# Reading a Helical, Acid-Rich Surface: A Nanobody Against an ABC-Three Component System Protein

## The problem this site poses

A binder for this site has to handle two kinds of chemistry at once. The surface is built mostly from helices. It offers greasy patches of leucine, methionine and proline, but these are interleaved with aspartates, and an arginine and a histidine lie at one edge. Greasy side chains need the patches, polar ones need partners, and a negative charge in the wrong place would meet another.

The target is the ABC-three component systems C-terminal domain-containing protein from Acetobacteraceae, possibly shown as a single domain. The binder is a nanobody, a single antibody domain. Every structure here, and every gain, loss or lack of change, is a computational estimate rather than a measurement.

Target sequence: MIGGKDQAGASAGGDIVGRDKRTHISVDLRRNINGQKIDALKERLLAEINNDTQVGEIIDDLQRYNNRRKSYDGIDGLEPKLRAAQRDSEILDAIEQKEMFAKLLTKWTLYASAQEIFAHLLSLAVHEFRMQIQPLLADLDRQTYNDLVTHRIIRPLMDEIGDCPLNMDAMVTMGLYYWLAEQCFVRWHA

Starting nanobody sequence: DVQLVESGGGVVQPGGSLRLSCVASGYTVSSNVNGWYRQAPGKEREKVAHIFPDGSTSYADSAKGRFTISRDESKNTVYLQMNSLRPEDTAAYYCRAYIPSLFGSYWGQGTLVTVSS

Structure prediction before any mutation:
Amino acid sequence: MIGGKDQAGASAGGDIVGRDKRTHISVDLRRNINGQKIDALKERLLAEINNDTQVGEIIDDLQRYNNRRKSYDGIDGLEPKLRAAQRDSEILDAIEQKEMFAKLLTKWTLYASAQEIFAHLLSLAVHEFRMQIQPLLADLDRQTYNDLVTHRIIRPLMDEIGDCPLNMDAMVTMGLYYWLAEQCFVRWHA
Amino acid sequence: DVQLVESGGGVVQPGGSLRLSCVASGYTVSSNVNGWYRQAPGKEREKVAHIFPDGSTSYADSAKGRFTISRDESKNTVYLQMNSLRPEDTAAYYCRAYIPSLFGSYWGQGTLVTVSS
Repeated sequence: MIGGKDQAGASAGGDIVGRDKRTHISVDLRRNINGQKIDALKERLLAEINNDTQVGEIIDDLQRYNNRRKSYDGIDGLEPKLRAAQRDSEILDAIEQKEMFAKLLTKWTLYASAQEIFAHLLSLAVHEFRMQIQPLLADLDRQTYNDLVTHRIIRPLMDEIGDCPLNMDAMVTMGLYYWLAEQCFVRWHA
Repeated sequence: DVQLVESGGGVVQPGGSLRLSCVASGYTVSSNVNGWYRQAPGKEREKVAHIFPDGSTSYADSAKGRFTISRDESKNTVYLQMNSLRPEDTAAYYCRAYIPSLFGSYWGQGTLVTVSS
């Protein structure tokens, strides 16, 4: 039977207006700081495009995602990883979406601000996966997993990037997620 | 410790309504994913609805349009409003919380809903 531990009474979180408002403000402030950062990067990107200000090197913050992490289970490549996780039905769409993102990444790395935007989005996705999805993988069925990825990663990333020249729709954003899996930053099993 | 206590189940005629409550302790409902699941006799437990920290929701096809998941942060409580109930909604209903900081999920003991004429 589930829930066998003793617990005293109902929640004491009754100061919702005061304390929960403080907690809510802290979460909103963190998001606002990130939102202000990406907005500034979008403005700089527009200026770089208009002035044709290109760069020849990949910044360190983005390059860390190109330096593929070692696979602890010996499984290399997106398709074998999906098969090992019993996600065979995702393979064709996942490969297509990952390639869409990879092409977008290659196209836009000519601009420093676009690289910073990608590094930011990649870091958010890895952080959310590690903090909010990975601990739950053993308990997740397929529908619940899809709901969590959508609500914790895909929609927040799309909200974060908003309107900008990068043109990241839902398919490309799922591609970012699958690209991270290929680079061993997202793992569906221990 | 995490505890989830469901209430509000009972016997109701087809077309009727029930509101289930899940009082949570040991975590904050607004900071985690909460959901309702159900298990009919002889069947596997299935998702009914989820509510996410940002307030967005998702529903099983069988519940869409008839059931509404909600929460009250001041009472640390999750609700399931069930309208237009049908005999096939007869099941034990369970509250579930996904708590990543504790590397798992937690279940209540369940509350029985019987829809019969």

Residues are numbered sequentially along each chain, not by an antibody scheme.

In the starting model, three stretches of the binder share the work. From the framework, binder Tyr37 hydrogen-bonds to target Thr144, and binder Lys47 forms a salt bridge with target Asp147. From CDR2, binder Phe52 lies against target Asp147, Leu148 and His151, while binder Ser58 hydrogen-bonds to Asp147. From CDR3, binder Arg96 and Ser105 both engage target Asp139, and binder Tyr98, Pro100 and Phe103 cover the greasy patch around target Pro135 and Leu136.

This design is the first running best. Each variant below edits the running best of the moment and replaces it only if it is predicted to be better.

## 1. G26T and S58R

This variant edits Gly26 in CDR1 and Ser58 in CDR2. Together the edits are predicted to be severely harmful, so the starting design remains the running best.

Binder Gly26 has no steady contact with the target, whereas Ser58 hydrogen-bonds to target Asp147. With both edits the model finds no dependable placement, so the new contacts cannot be read. Arginine could in principle pair with an aspartate, but it is far larger than serine, and a likely inference is that the space here does not accommodate it. The pair does not show how much G26T contributes.

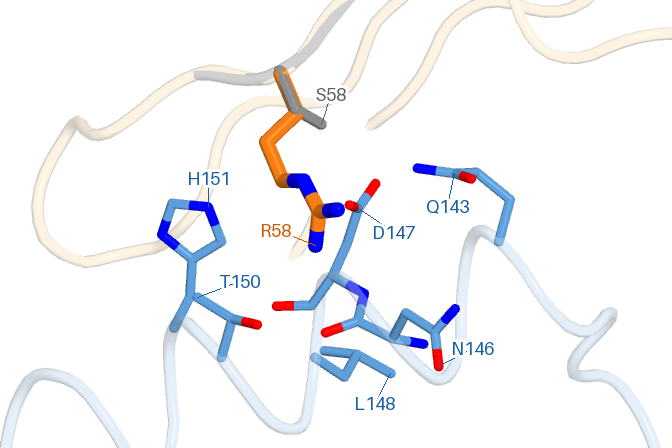
Close-up of S58R laid onto the earlier design's pose, with the old side chain in gray, the new one in orange and target residues including Asp147, Leu148 and His151 in blue. The close-ups each come from a single predicted structure, whose polar contacts are dashed; the discussion ignores those that don't recur across predictions.

## 2. F52L and R96Y

Here the edits fall on Phe52 in CDR2 and Arg96 in CDR3. The combination is predicted to be harmless, with no real change either way, and the running best stays as it is.

The contacts, however, change completely, because the binder is modelled in a different pose. Phe52 sits against target Asp147, Leu148 and His151; Leu52 instead meets target Leu110. Arg96 hydrogen-bonds to the backbone of target Asp139; Tyr96 does the same to the backbone of target Gly56 and rests against that residue. Since the binder has moved, this result says little about whether leucine or tyrosine would suit the original site.

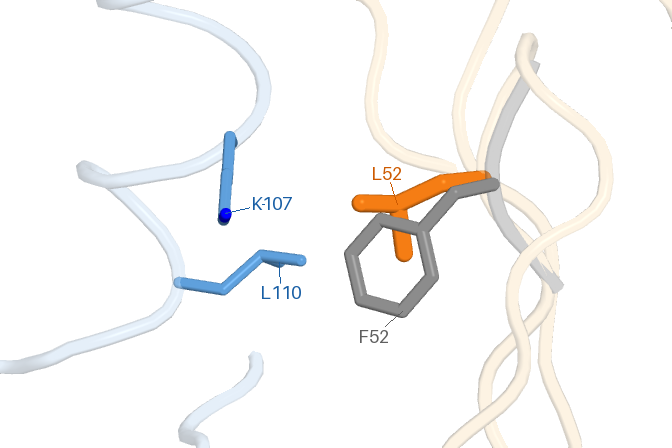
Close-up of F52L, with the old binder laid onto the new pose and target residues Lys107 and Leu110 drawn.

## 3. F103A

This single edit trims Phe103, in CDR3, to alanine. It is predicted to be harmless, and the running best is kept.

Phe103 lies against target Pro135. Ala103 only grazes Pro135 and Leu136, and the pose shifts a little. Losing a large aromatic ring at no predicted cost suggests that the ring contributes little to binding at this position.

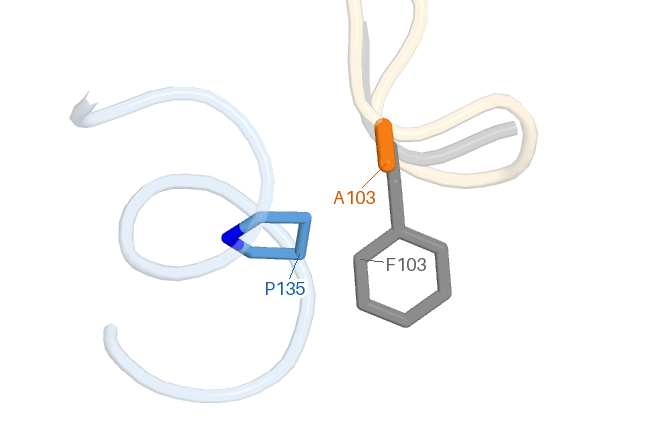
Close-up of F103A beside target Pro135.

## 4. F52S

The edit replaces Phe52, in CDR2, with serine. A large harmful effect is predicted, and the running best does not change.

Phe52 covers target Asp147, Leu148 and His151. With serine there, the model no longer settles on a trustworthy pose. Serine is small and polar, so the probable reason is the loss of the broad greasy surface that phenylalanine sets against Leu148 and its neighbors.

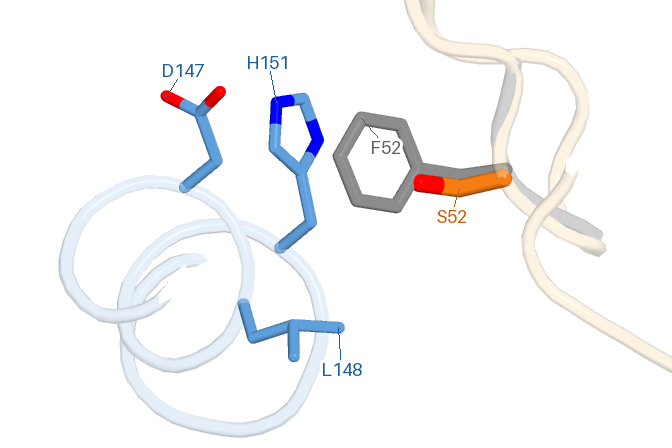
Close-up of F52S laid onto the earlier design's pose, with target residues Asp147, Leu148 and His151 drawn.

## 5. S30G and I99A

One edit is in CDR1, at Ser30, and the other in CDR3, at Ile99. As a pair they are predicted to be harmful, though not drastically so, and the running best stands.

Ser30 makes no steady contact with the target, and Ile99 makes only a marginal one with target Leu136. The variant has no reliably modelled pose. These slim contacts do not explain the loss, and the pair cannot show which edit causes it.

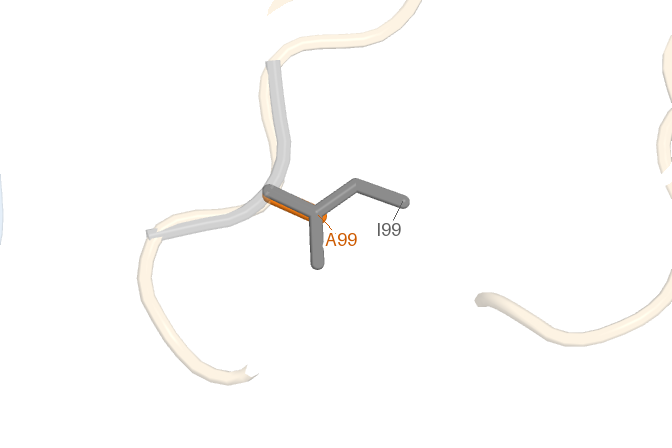
Close-up of I99A laid onto the earlier design's pose, with no target residue close enough to be drawn.

## 6. F52Y and P53Q

Two neighbors in CDR2 change together, Phe52 to tyrosine and Pro53 to glutamine. The pair is predicted to be helpful, and this variant becomes the running best.

Tyr52 keeps the contacts with target Asp147, Leu148 and His151 and adds a hydrogen bond to Asp147. Gln53 stays against target Arg152, as Pro53 does, and adds a hydrogen bond to target Gln132. As the pose shifts, binder Ser105 gains contact with target Asp139, while binder Tyr37 loses its hydrogen bond to target Thr144. A fair inference is that adding polar groups without giving up the aromatic ring suits this mixed surface, but the credit belongs to the pair.

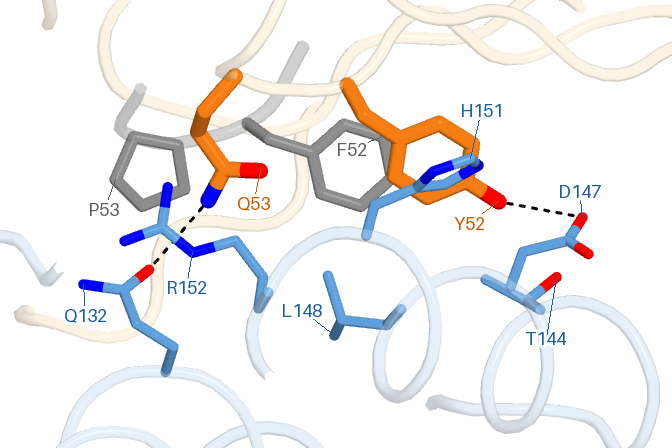
Close-up of F52Y and P53Q, with target residues including Gln132, Asp147, His151 and Arg152 drawn.

## 7. Q53P and D54P

This variant returns position 53 to proline and also makes Asp54, its CDR2 neighbor, a proline. The prediction is strongly harmful, and the running best is unchanged.

Gln53 hydrogen-bonds to target Gln132 and rests against target Arg152, while Asp54 only brushes target His151. The variant yields no pose worth trusting. Position 53 held a proline in the starting design, so proline is not ruled out there by itself. Two adjacent prolines, however, stiffen a loop, which may keep this one from taking the shape it needs.

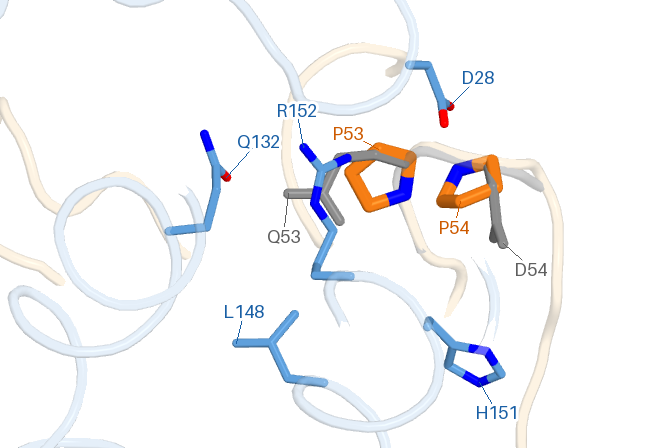
Close-up of Q53P and D54P laid onto the earlier design's pose, with target residues including Gln132, His151 and Arg152 drawn.

## 8. R96H and I99V

Both edits are in CDR3: Arg96 becomes histidine and Ile99 becomes valine. Together they are expected to be very harmful, so the running best holds its place.

Arg96 hydrogen-bonds to the backbone of target Asp139, and Ile99 makes only a slight contact with target Leu136. No confident placement emerges for the variant. Histidine is shorter than arginine and usually less positively charged, so a weakened hold near Asp139 is a plausible cause. The part played by I99V remains unknown.

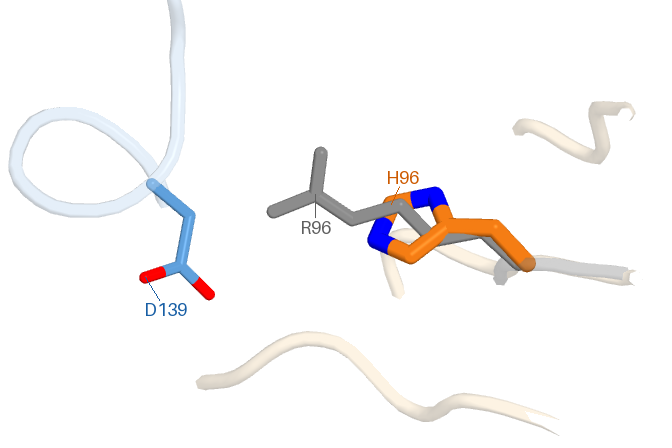
Close-up of R96H laid onto the earlier design's pose, with target Asp139 drawn.

## 9. S105E

Ser105, in CDR3, becomes glutamate. This edit is predicted to be severely harmful, and the running best remains.

Ser105 rests against target Asp139 and hydrogen-bonds to it through both its backbone and its side chain. With Glu105 the model loses any clear pose. The likely reason is charge: glutamate brings a second negative group up to an aspartate, and the two should repel.

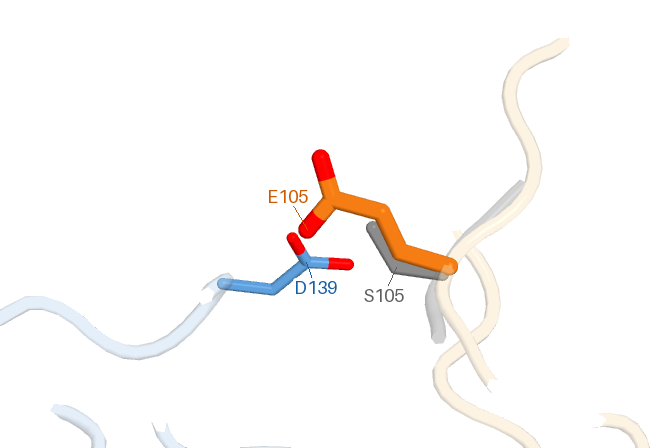
Close-up of S105E laid onto the earlier design's pose, with target Asp139 drawn.

## 10. F103K

Position 103, in CDR3, is edited again, this time from phenylalanine to lysine. The edit is predicted to be helpful, and the variant is the new running best.

Phe103 lies against target Pro135, and so does Lys103. With the listed contact the same before and after, the contacts do not explain the gain. The lysine's positive charge may be welcome on a surface rich in aspartates, but no modelled salt bridge confirms it.

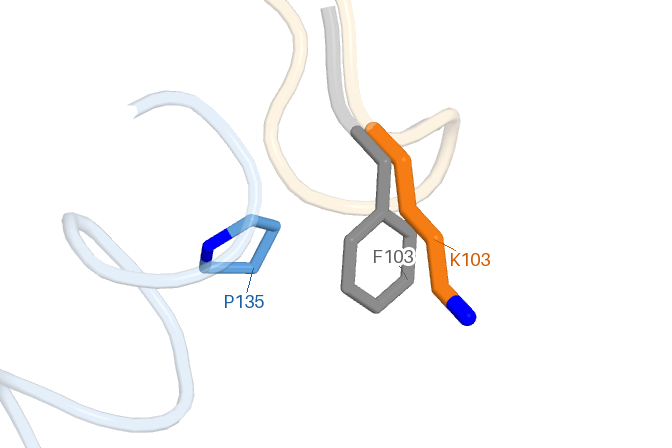
Close-up of F103K, with the old binder laid onto the new pose and target Pro135 drawn.

## 11. Y52F and I99D

Tyr52 in CDR2 goes back to phenylalanine, and Ile99 in CDR3 becomes aspartate. The prediction for the pair is badly harmful, and the running best carries on.

Tyr52 hydrogen-bonds to target Asp147 and covers Asp147, Leu148 and His151. Ile99 lightly touches target Leu136. The variant has no dependable pose. Aspartate puts a negative charge where a greasy side chain was, near leucine and on an acidic surface, which may account for the harm. This variant alone cannot separate that from the loss of the tyrosine's hydroxyl.

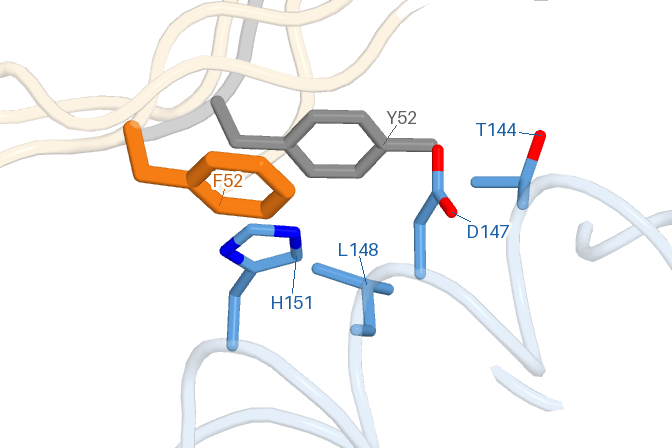
Close-up of Y52F, with target residues Thr144, Asp147, Leu148 and His151 drawn.

## 12. H50L and Y98L

His50 in CDR2 and Tyr98 in CDR3 both become leucine. The combination is predicted to be helpful, and it takes over as the running best.

His50 sits against target Thr144, while Leu50 sits against target Asp147. Tyr98 touches target Leu136, Asp139, Leu140 and Thr144, while Leu98 rests on target Leu148. The pose shifts: binder Tyr37 regains its hydrogen bond to Thr144, and Lys47 adds contact with target Gln143, including a backbone hydrogen bond. Ser105 loses its packing against Asp139. One plausible reading is that the smaller leucines let the binder settle into a better fit, but neither edit can be credited alone.

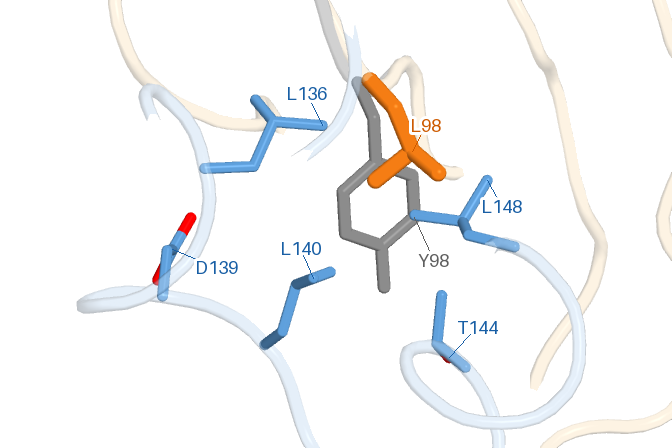
Close-up of Y98L, with target residues Leu136, Asp139, Leu140, Thr144 and Leu148 drawn.

## 13. Y52F

This variant makes the tyrosine-to-phenylalanine edit in CDR2 on its own. It is predicted to be harmless, and the running best is retained.

Tyr52 hydrogen-bonds to target Asp147 and to the backbone of Asp147 and Leu148, and it lies against Leu148, His151 and Arg152. Phe52 loses those hydrogen bonds but still covers Asp147, Leu148 and His151. Elsewhere, binder Arg96 exchanges its hydrogen bond to target Thr144 for a salt bridge with target Asp139, and binder Gln53 gains a hydrogen bond to target Gln132. The retained ring and these new contacts may offset the lost hydroxyl. The result also points toward I99D as the main source of harm in the earlier pair, although the surrounding design has since changed.

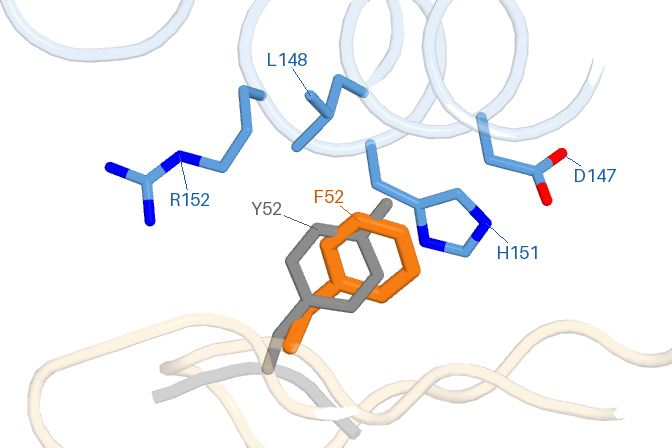
Close-up of Y52F, with target residues Asp147, Leu148, His151 and Arg152 drawn.

## 14. S58L

Ser58, in CDR2, becomes leucine. The edit is predicted to be profoundly harmful, and the running best stays put.

Ser58 hydrogen-bonds to target Asp147. Leu58 cannot, and it rests against target Gln143 instead. The pose shifts, and other contacts go with it: the backbone hydrogen bond from binder Lys47 to Gln143, the contact between binder Leu50 and Asp147, and the hydrogen bond from binder Gln53 to target Arg152. The probable cause is that a bulky, greasy side chain replaces a small polar one beside an aspartate.

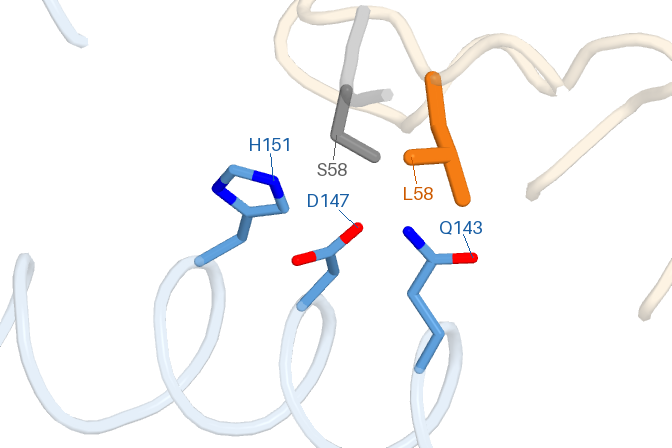
Close-up of S58L, with target residues Gln143, Asp147 and His151 drawn.

## 15. Q53E

Gln53, in CDR2, becomes glutamate. This edit is predicted to be harmless, neither gaining nor losing noticeably, so the running best is kept.

Gln53 hydrogen-bonds to target Arg152, and Glu53 forms a salt bridge with the same residue. The opposite charges match well, yet no gain is predicted. Perhaps the attraction to arginine is offset by the cost of adding a negative charge to a generally acidic site.

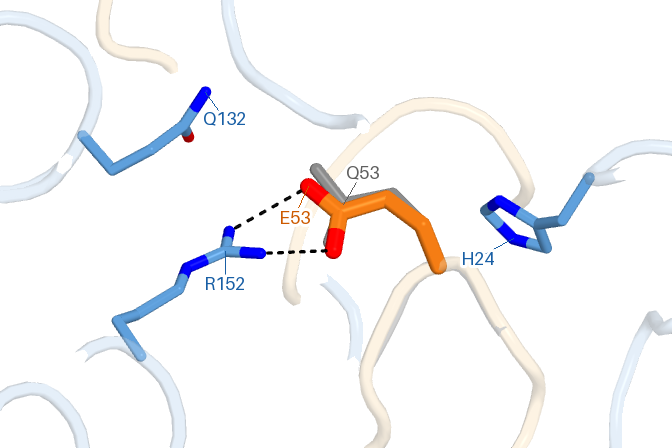
Close-up of Q53E, with the old binder laid onto the new pose and target residues His24, Gln132 and Arg152 drawn.

## 16. Y52G

Tyr52, in CDR2, is cut back to glycine. A large harmful effect is predicted, and the running best is not replaced.

Tyr52's hydrogen bonds to target Asp147 and Leu148 disappear, as does its contact with Leu148, His151 and Arg152; Gly52 has no steady contact at all. The pose shifts, and binder Leu98 loses target Leu148 while Arg96 loses its hydrogen bond to target Thr144. New contacts from binder Val33, Gln53 and Ser58 do not make up the difference. The simplest inference is that glycine, having no side chain, leaves the center of the CDR2 contact empty.

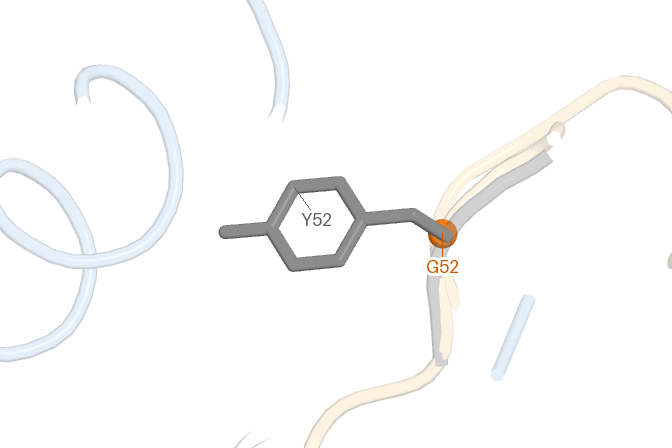
Close-up of Y52G, with the old binder laid onto the new pose and no target residue close enough to be drawn.

## The best design

The overall best is the variant from trial 12, which carries F52Y, P53Q, F103K, H50L and Y98L. It is predicted to be far better than the starting design, and its modelled interface is confident.

Final nanobody sequence: DVQLVESGGGVVQPGGSLRLSCVASGYTVSSNVNGWYRQAPGKEREKVALIYQDGSTSYADSAKGRFTISRDESKNTVYLQMNSLRPEDTAAYYCRALIPSLKGSYWGQGTLVTVSS

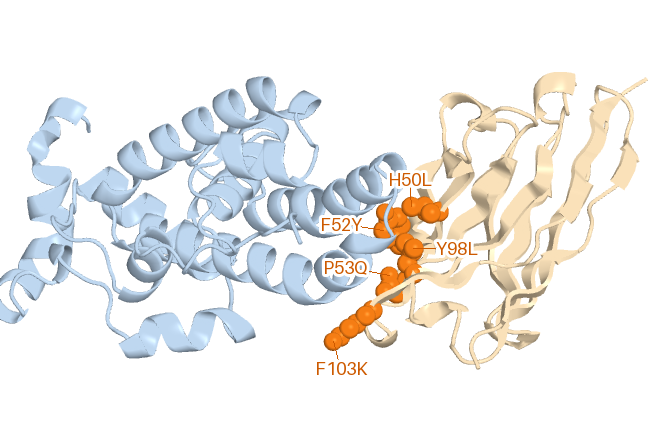
The whole final complex, with the target in pale blue, the binder in pale orange and the side chains that differ from the start shown as orange spheres.

## What this target wants from a binder

The predictions favor an aromatic side chain at binder position 52, set against target Asp147, Leu148 and His151. Tyrosine and phenylalanine come out about equal when compared directly, while serine and glycine fare far worse. Leucine was seen only alongside another edit and in a different pose, so it remains untested at this site.

At position 58, they favor a small polar residue. Serine hydrogen-bonds to target Asp147, and both larger replacements do badly, although the arginine came with a second edit. At position 105, serine suits target Asp139, and an added negative charge there is best avoided.

Arg96 is worth keeping for its contacts with target Asp139, Asp141 and Thr144, though its replacements were never tested alone. The same caution covers Ile99: every variant that changes it is predicted to do worse, but always with a partner edit.

Position 53 accepts glutamine or glutamate facing target Arg152, while prolines at 53 and 54 together are disfavored. Position 103 does not need an aromatic ring, and lysine is the predicted preference. Leucines at 50 and 98 are favored as a pair. Overall, the predictions favor keeping the aromatic anchor, keeping small polar residues beside the aspartates, and placing new negative charge only where a positive partner waits.